# Changing a minibinder against an HscB homolog

The target was a co-chaperone protein HscB homolog from a Myxococcales bacterium, and the binder was a 65-residue minibinder.

Target sequence: MGVSSRSVSPSREESPFALLGLEPAFDLDVTALERTHRELSRALHPDRYVGAPPGERRQALDRAVLVNQAFRVVRDPLSRAEALFALRGVPLGDGHEPKPSQAFLMDVLEWREELGDAKAGRDAARVAALGAVAREGTARVLRALASAFEADADLHSGVALLGELRFFRRFADEVSAAEDDLLDAP

Starting design: GMTKEEREEYNHRLMKEIIRLKKKMVENKNIELHPRVINIIKRLIDDDLIDWAIYMTRLILIYLQ

A model of the two together, with the target as the first chain:
């Protein structure tokens, strides 16, 4: 006999991790995740519910939609981190934007200046070096996020790492566009 | 792209935010950031990277809160 009283925090049991049969974690094996998603998609495929009661088929379809949404959230490290902060009750979004550190801001200013100079000089080597900065910065932030979620520390301060990750993704996109421009234009 | 009128309106709105940013930098006595920040934002505007100019302005305003 099931007990109807559940936790008032519905996020853990209805989280994208739970929908995929996973424990909430930042550090995970993406290849294993993709395999799990394929197995769930196969099990929920409409062909397996031919002849089933209409309610059962509808539930499988509804669950397949939720599983696909959960996979997209967990596959991407930015939305994965956002989901983990939400599970931990850490507010995100408007009104909760953490102040960037002075060190990060000074680095951003320098990288903006260098990219501007490299593009103006059409200097492919300097643009490529900034691509390495973006990749290294992304890797550093991902390691810091993994540590923050493992540590018994105040996760509110870790929210700034999301801002840094968003910066590096944006910066990598501009560097990639600059690289393409230097190859395509005379 | 934008019409000349749309670009001019967008630039005036953004320059208003830059002036607000300069004021906050003086109030915060963070004089080392002032000329460098303004130059970076102006270069972004000159290069028609308006979304980046907005991003940078907001980032610095959050920092100065």
């Amino acid at each position: 006999m099931g007990v109807s009283s559940r936790s008032v925090s519905p996020s853990r049991e209805e989280s994208p991790f739970a929908l995929l049969g996973l424990e909430p974690a930042f550090d995970l094996d993406v290849t294993a995740l993709e395999r799990t998603h394929r197995e769930l998609s196969r099990a929920l495929h409409p062909d397996r519910y031919v002849g089933a009661p209409p309610g059962e088929r509808r539930q499988a379809l509804d669950r397949a939609v939720l599983v696909n949404q959960a996979f997209r959230v967990v596959r991407d490290p930015l939305s994965r981190a956002e989901a983990l902060f939400a599970l931990r009750g850490v507010p995100l979004g408007d009104g909760h934007e953490p102040k960037p550190s002075q060190a990060f801001l000074m680095d951003v200013l320098e990288w903006r200046e260098e990219l501007g100079d490299a593009k103006a000089g059409r200097d492919a080597a300097r643009v490529a070096a900034l691509g390495a900065v973006a990749r290294e910065g992304t890797a550093r932030v991902l390691r810091a996020l993994a540590s923050a979620f493992e540590a018994d520390a105040d996760l509110h301060s870790g929210v700034a790492l999301l801002g840094e990750l968003r910066f590096f993704r944006r910066f990598a996109d501009e560097v990639s566009a600059a690289e393409d421009d230097l190859l395509d234009a005379p | 792209g934008m019409t000349k009128e749309e670009r001019e309106e967008y630039n005036h709105r953004l320059m208003k935010e830059i002036i607000r940013l300069k004021k906050k930098m003086v109030e915060n006595k963070n004089i080392e950031l002032h000329p460098r920040v303004i130059n970076i934002i102006k270069r972004l505007i000159d290069d028609d990277l308006i979304d980046w100019a907005i991003y940078m302005t907001r980032l610095i305003l959050i920092y100065l809160q």

The design sat with its second and third helices against the target. From helix 2, R36, V37 and I40 touched target L109, while R36 and R43 formed salt bridges with target E113 and D117. From helix 3, W52 and Y55 lay against target F167 and R170, and L59, I62 and Y63 reached the target's loop around E97 and P100.

All structures and effects on binding described here were computed, not measured. Each mutant was built from and compared with the best design so far, called the template.

## R36E

Following R36E in helix 2, the complex was predicted to be much less stable. The arginine had rested on target L109 and paired with E113. The mutant could not be placed reliably, perhaps because glutamate brought a negative charge to an already acidic surface.

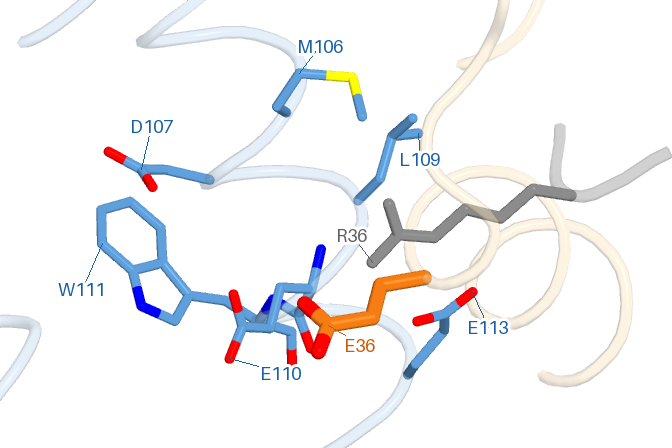
R36E overlaid on the template's pose near target L109, E110 and E113, with the old side chain gray, the new one orange and target residues blue. In every panel, a dashed line is a polar contact in that particular model; the discussion ignores those that don't recur across predictions.

## Y63I

Y63I, late in helix 3, was expected to weaken binding greatly. The tyrosine had covered target P100, Q102 and L105. No dependable pose emerged, but a shorter, branched side chain probably could not span the same surface.

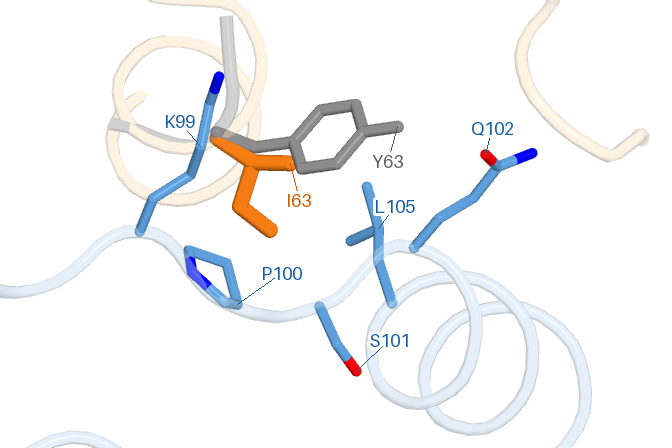
Y63I overlaid on the template's pose near target P100, Q102 and L105.

## D51Q and I60N

The computed verdict on D51Q with I60N, both in helix 3, was strongly destabilizing. D51 had hydrogen-bonded to target R170 through its backbone, and I60 had only grazed L105. The mutant's placement was uncertain. Either removing an acid near R170 or making a hydrophobic position polar could have been responsible.

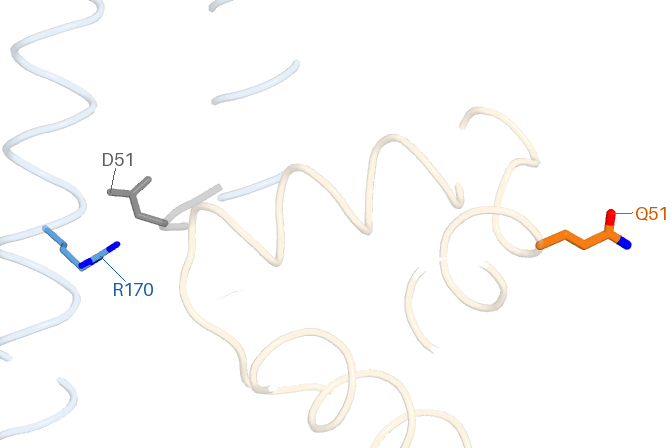
D51Q overlaid on the template's pose beside target R170.

## R43D

Against the template, the helix 2 mutant R43D was predicted to bind far more weakly. R43 had lain against target G116, hydrogen-bonded to its backbone and paired with D117. Aspartate would lack that reach and probably repel D117, though the mutant gave no reliable pose to inspect.

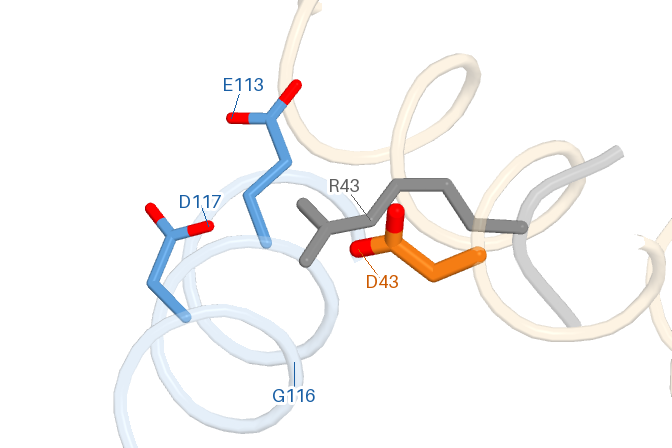
R43D overlaid on the template's pose near target E113, G116 and D117.

## L44M and M56G

With L44M in helix 2 and M56G in helix 3, the modelled complex was much less stable. L44 had brushed target R112, while M56 had packed against V108 and R112. The mutant found no clear placement. Glycine removes a side chain and tends to loosen helices, but its effect was not separated from that of L44M.

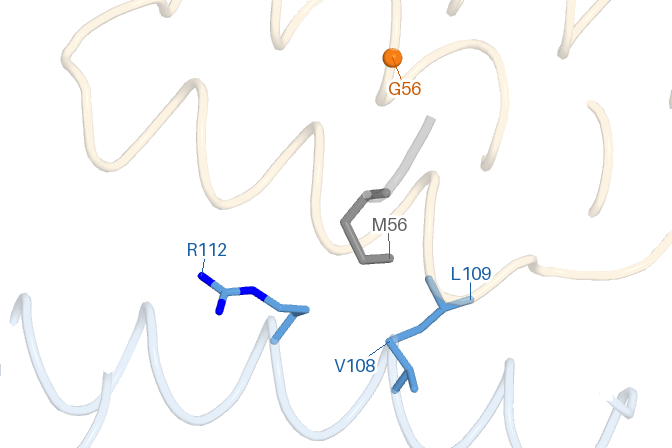
M56G overlaid on the template's pose near target V108, L109 and R112.

## L33V

L33V, in helix 2, sharply weakened predicted binding. The leucine had made only glancing contact with target M106 and L109, and the mutant's pose was unresolved. Valine is shorter and less suited to helices, but the contacts did not explain so large a loss.

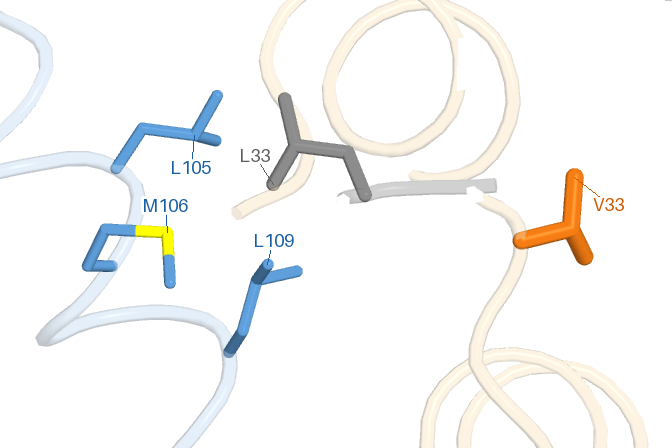
L33V overlaid on the template's pose near target L105, M106 and L109.

## Q65M

Q65M, at the binder's C-terminus, was computed to be highly destabilizing for binding. The glutamine had scarcely reached target K99, and the methionine mutant could not be positioned with confidence. So faint a contact offered little explanation.

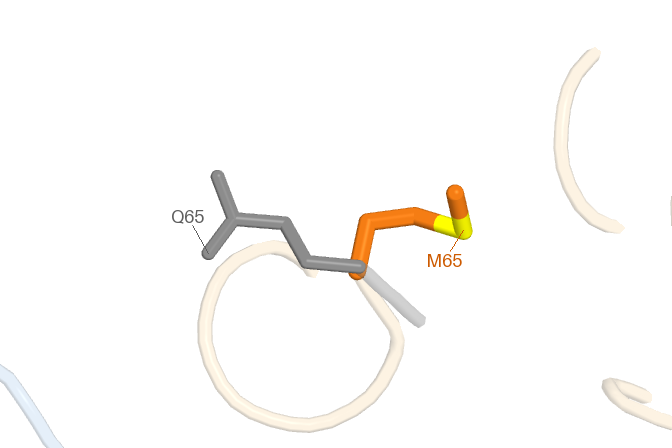
Q65M overlaid on the template's pose, with no target residue near enough to draw.

## I62K

Next to the template, I62K in helix 3 was expected to bind far more weakly. The isoleucine had leaned on target E97. Lysine might have paired with that acid, yet no trustworthy pose appeared, suggesting that nonpolar packing was more useful here.

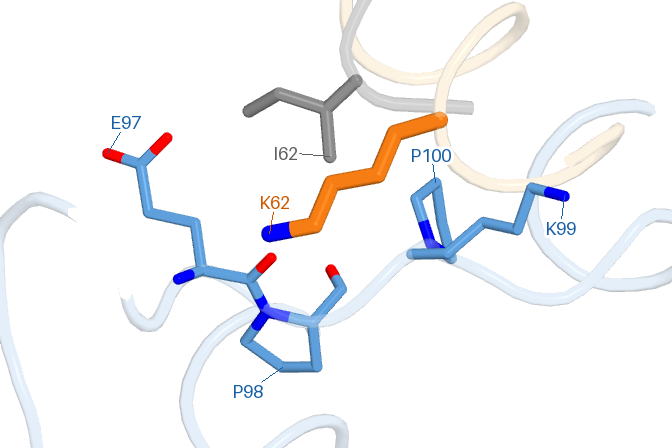
I62K overlaid on the template's pose beside target E97 to P100.

## I40V

Following I40V in helix 2, the complex was predicted to be more stable. Valine touched the same target residues as isoleucine had: L109, R112 and E113. Elsewhere, binder I60 now packed against target L105, so trimming one carbon may have let the helices settle closer. This mutant became the template.

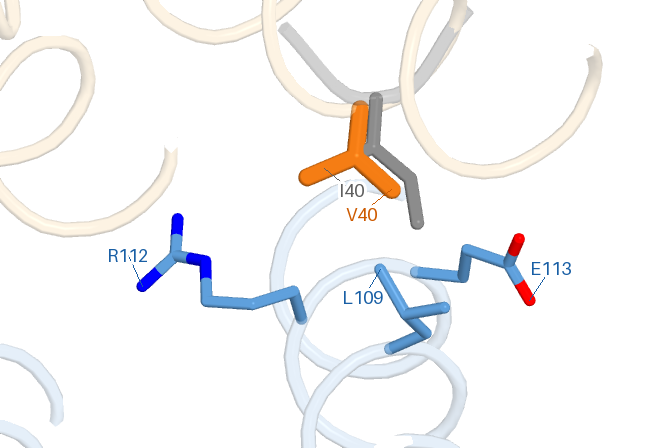
I40V beside target L109, R112 and E113.

## R36K

R36K left expected binding about unchanged. Lysine touched target M106 in place of arginine's L109 contact and E113 salt bridge. Binder N30 gained a hydrogen bond to target Q102, while binder M56 lost contact with R112. The salt bridge thus seemed dispensable, and the earlier result with glutamate more likely reflected its negative charge. The template kept R36.

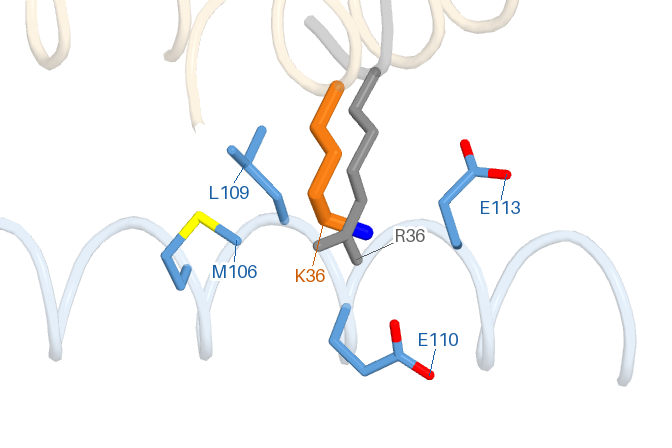
R36K near target M106, L109, E110 and E113.

## N39R and M56I

The computed verdict on N39R in helix 2 with M56I in helix 3 was stabilizing. N39 had made no lasting contact, whereas arginine formed a salt bridge with target E113. I56 only skimmed target V108 and L109, where methionine had packed against V108 and R112.

Binder N30 and E32 gained hydrogen bonds to target Q102, and binder L44 took up contact with R112. Meanwhile binder V37 left L109 and binder V40 left R112. The added positive charge suited this acidic stretch, but neither change was tested alone. Both joined I40V in the template.

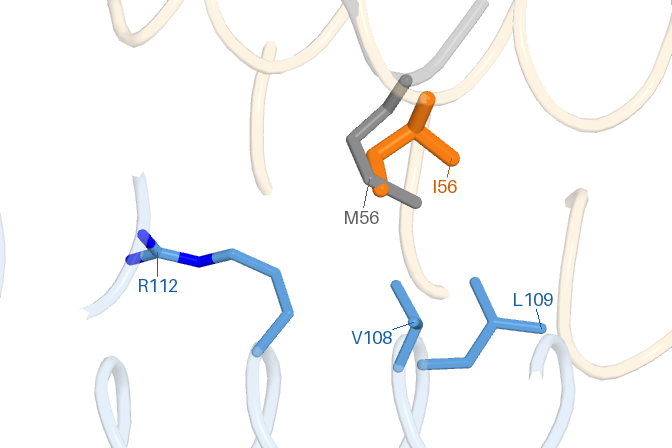
M56I near target V108, L109 and R112.

## L59M and Y63F

Compared with the new template, L59M with Y63F in helix 3 was predicted to bind far more weakly. Methionine kept leucine's contact with target L105 but traded P100 for V108. Phenylalanine still covered P100 and L105 but lost the tyrosine's packing and hydrogen bond with Q102.

Binder N30 and E32 also lost their bonds to Q102, and E32 left target M106. The tyrosine hydroxyl may have helped organize this polar cluster, although L59M could also have disturbed it. The template was retained.

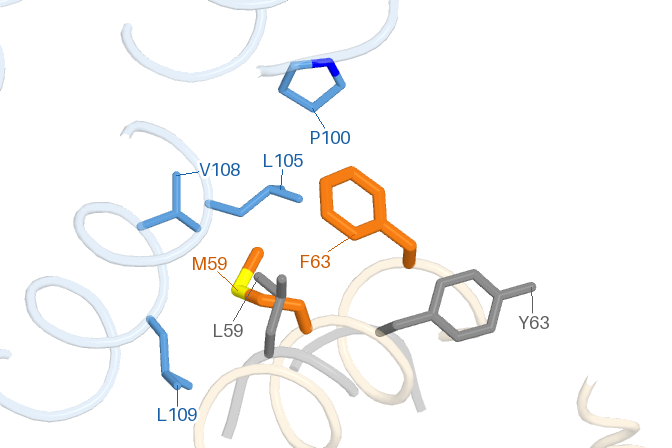
L59M and Y63F near target P100, L105, V108 and L109, with the old binder overlaid on the new pose.

## N30K

After N30K, in the loop before helix 2, the modelled complex was much less stable. Asparagine had hydrogen-bonded to target Q102, while lysine held no consistent contact. Binder E32 also lost M106, though binder L59 gained V108. A short amide apparently fitted here better than a long, flexible cation.

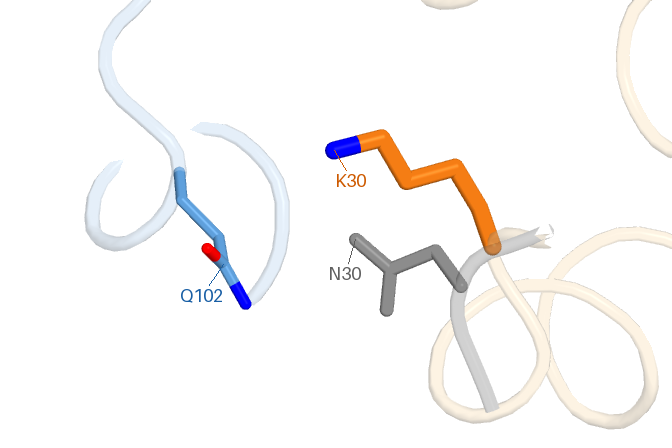
N30K near target Q102.

## W52T and Y55D

W52T with Y55D, both in helix 3, was expected to weaken binding severely. Threonine kept the hydrogen bond to target E174 but lost tryptophan's packing against R112, F167, R170, F171 and E174. Aspartate exchanged tyrosine's packing against F167 and R170 for a salt bridge with R170.

Contacts shifted elsewhere too, and binder N30 and E32 released target Q102. Small polar groups apparently could not replace the broad surface of the two aromatic side chains.

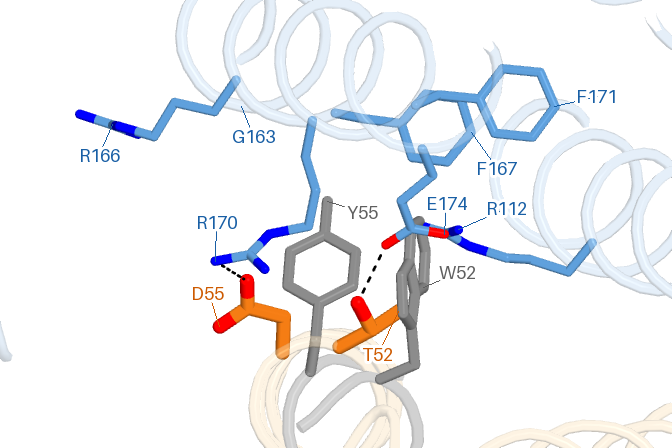
W52T and Y55D near target R112, F167, R170, F171 and E174.

## E32P and L44A

E32P in the loop before helix 2, with L44A in that helix, was computed to be strongly destabilizing. E32 had hydrogen-bonded to target Q102 and touched M106, and L44 had rested on R112. Neither replacement maintained a contact, plausibly because proline lacks a polar side chain and alanine lacks reach. Binder N30 and D51 also lost hydrogen bonds, and new packing elsewhere did not appear to compensate.

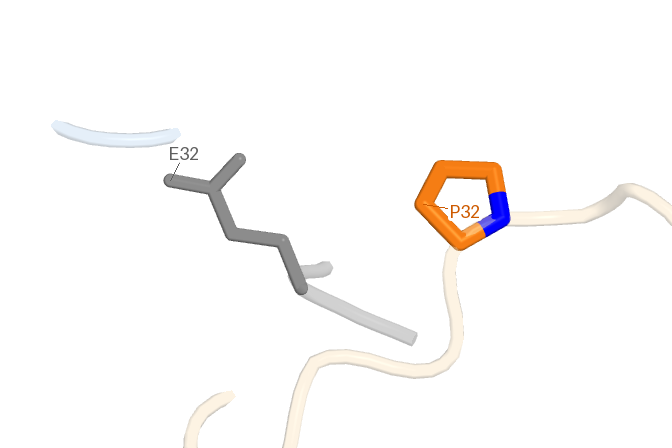
E32P with the old binder overlaid on the new pose and no target residue near enough to draw.

## L44R and Y55D

Set against the template, L44R in helix 2 with Y55D in helix 3 was predicted to bind far more weakly. No convincing pose was found. Arginine may have been repelled by target R112, where leucine had packed, and aspartate again removed the ring that had covered F167 and R170. Either could account for the loss.

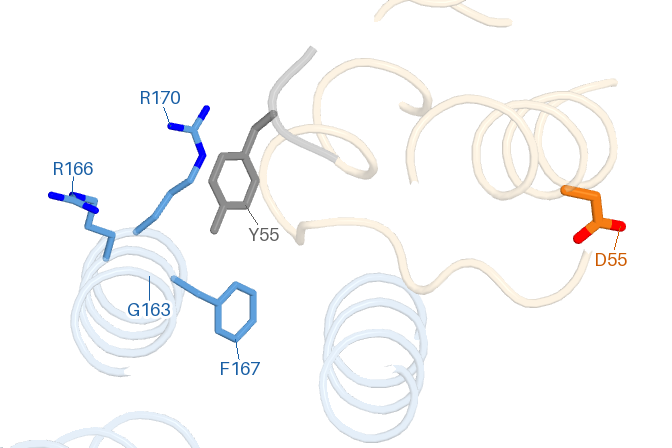
Y55D overlaid on the template's pose near target R166, F167 and R170.

## What this target wants

The best design carried N39R, I40V and M56I. It had a confidently modelled interface and was predicted to bind far better than the starting design.

Final design: GMTKEEREEYNHRLMKEIIRLKKKMVENKNIELHPRVIRVIKRLIDDDLIDWAIYITRLILIYLQ

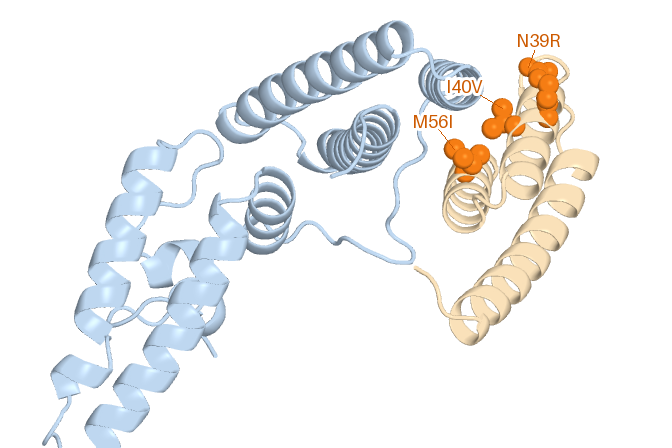
The final complex, with the target pale blue, the binder pale orange and the changed side chains as orange spheres.

On helix 2, the predictions favored positive charge facing the target's acids, with R39 at E113 and R43 at D117. Position 36 accepted arginine or lysine, while acids at 36 or 43 fared badly. Nearby, the preferred nonpolar residues were leucine at 33, valine at 40 and leucine at 44, although 44 was only changed in pairs.

On helix 3, the predictions favored large aromatics at 52 and 55 over the target's F167 and R170, and hydrophobic residues at 56, 59, 60 and 62. Most of this evidence also came from paired changes. Binder D51 and R58 supplied salt bridges to target R170 and E97.

Around target Q102, the favored arrangement was a set of hydrogen bonds from binder N30, E32 and Y63, with Q65 bonding to the neighboring target loop. The predictions argued against disrupting these polar partners, shrinking the aromatics, or trading nonpolar packing for a charge merely because an opposite charge lay nearby.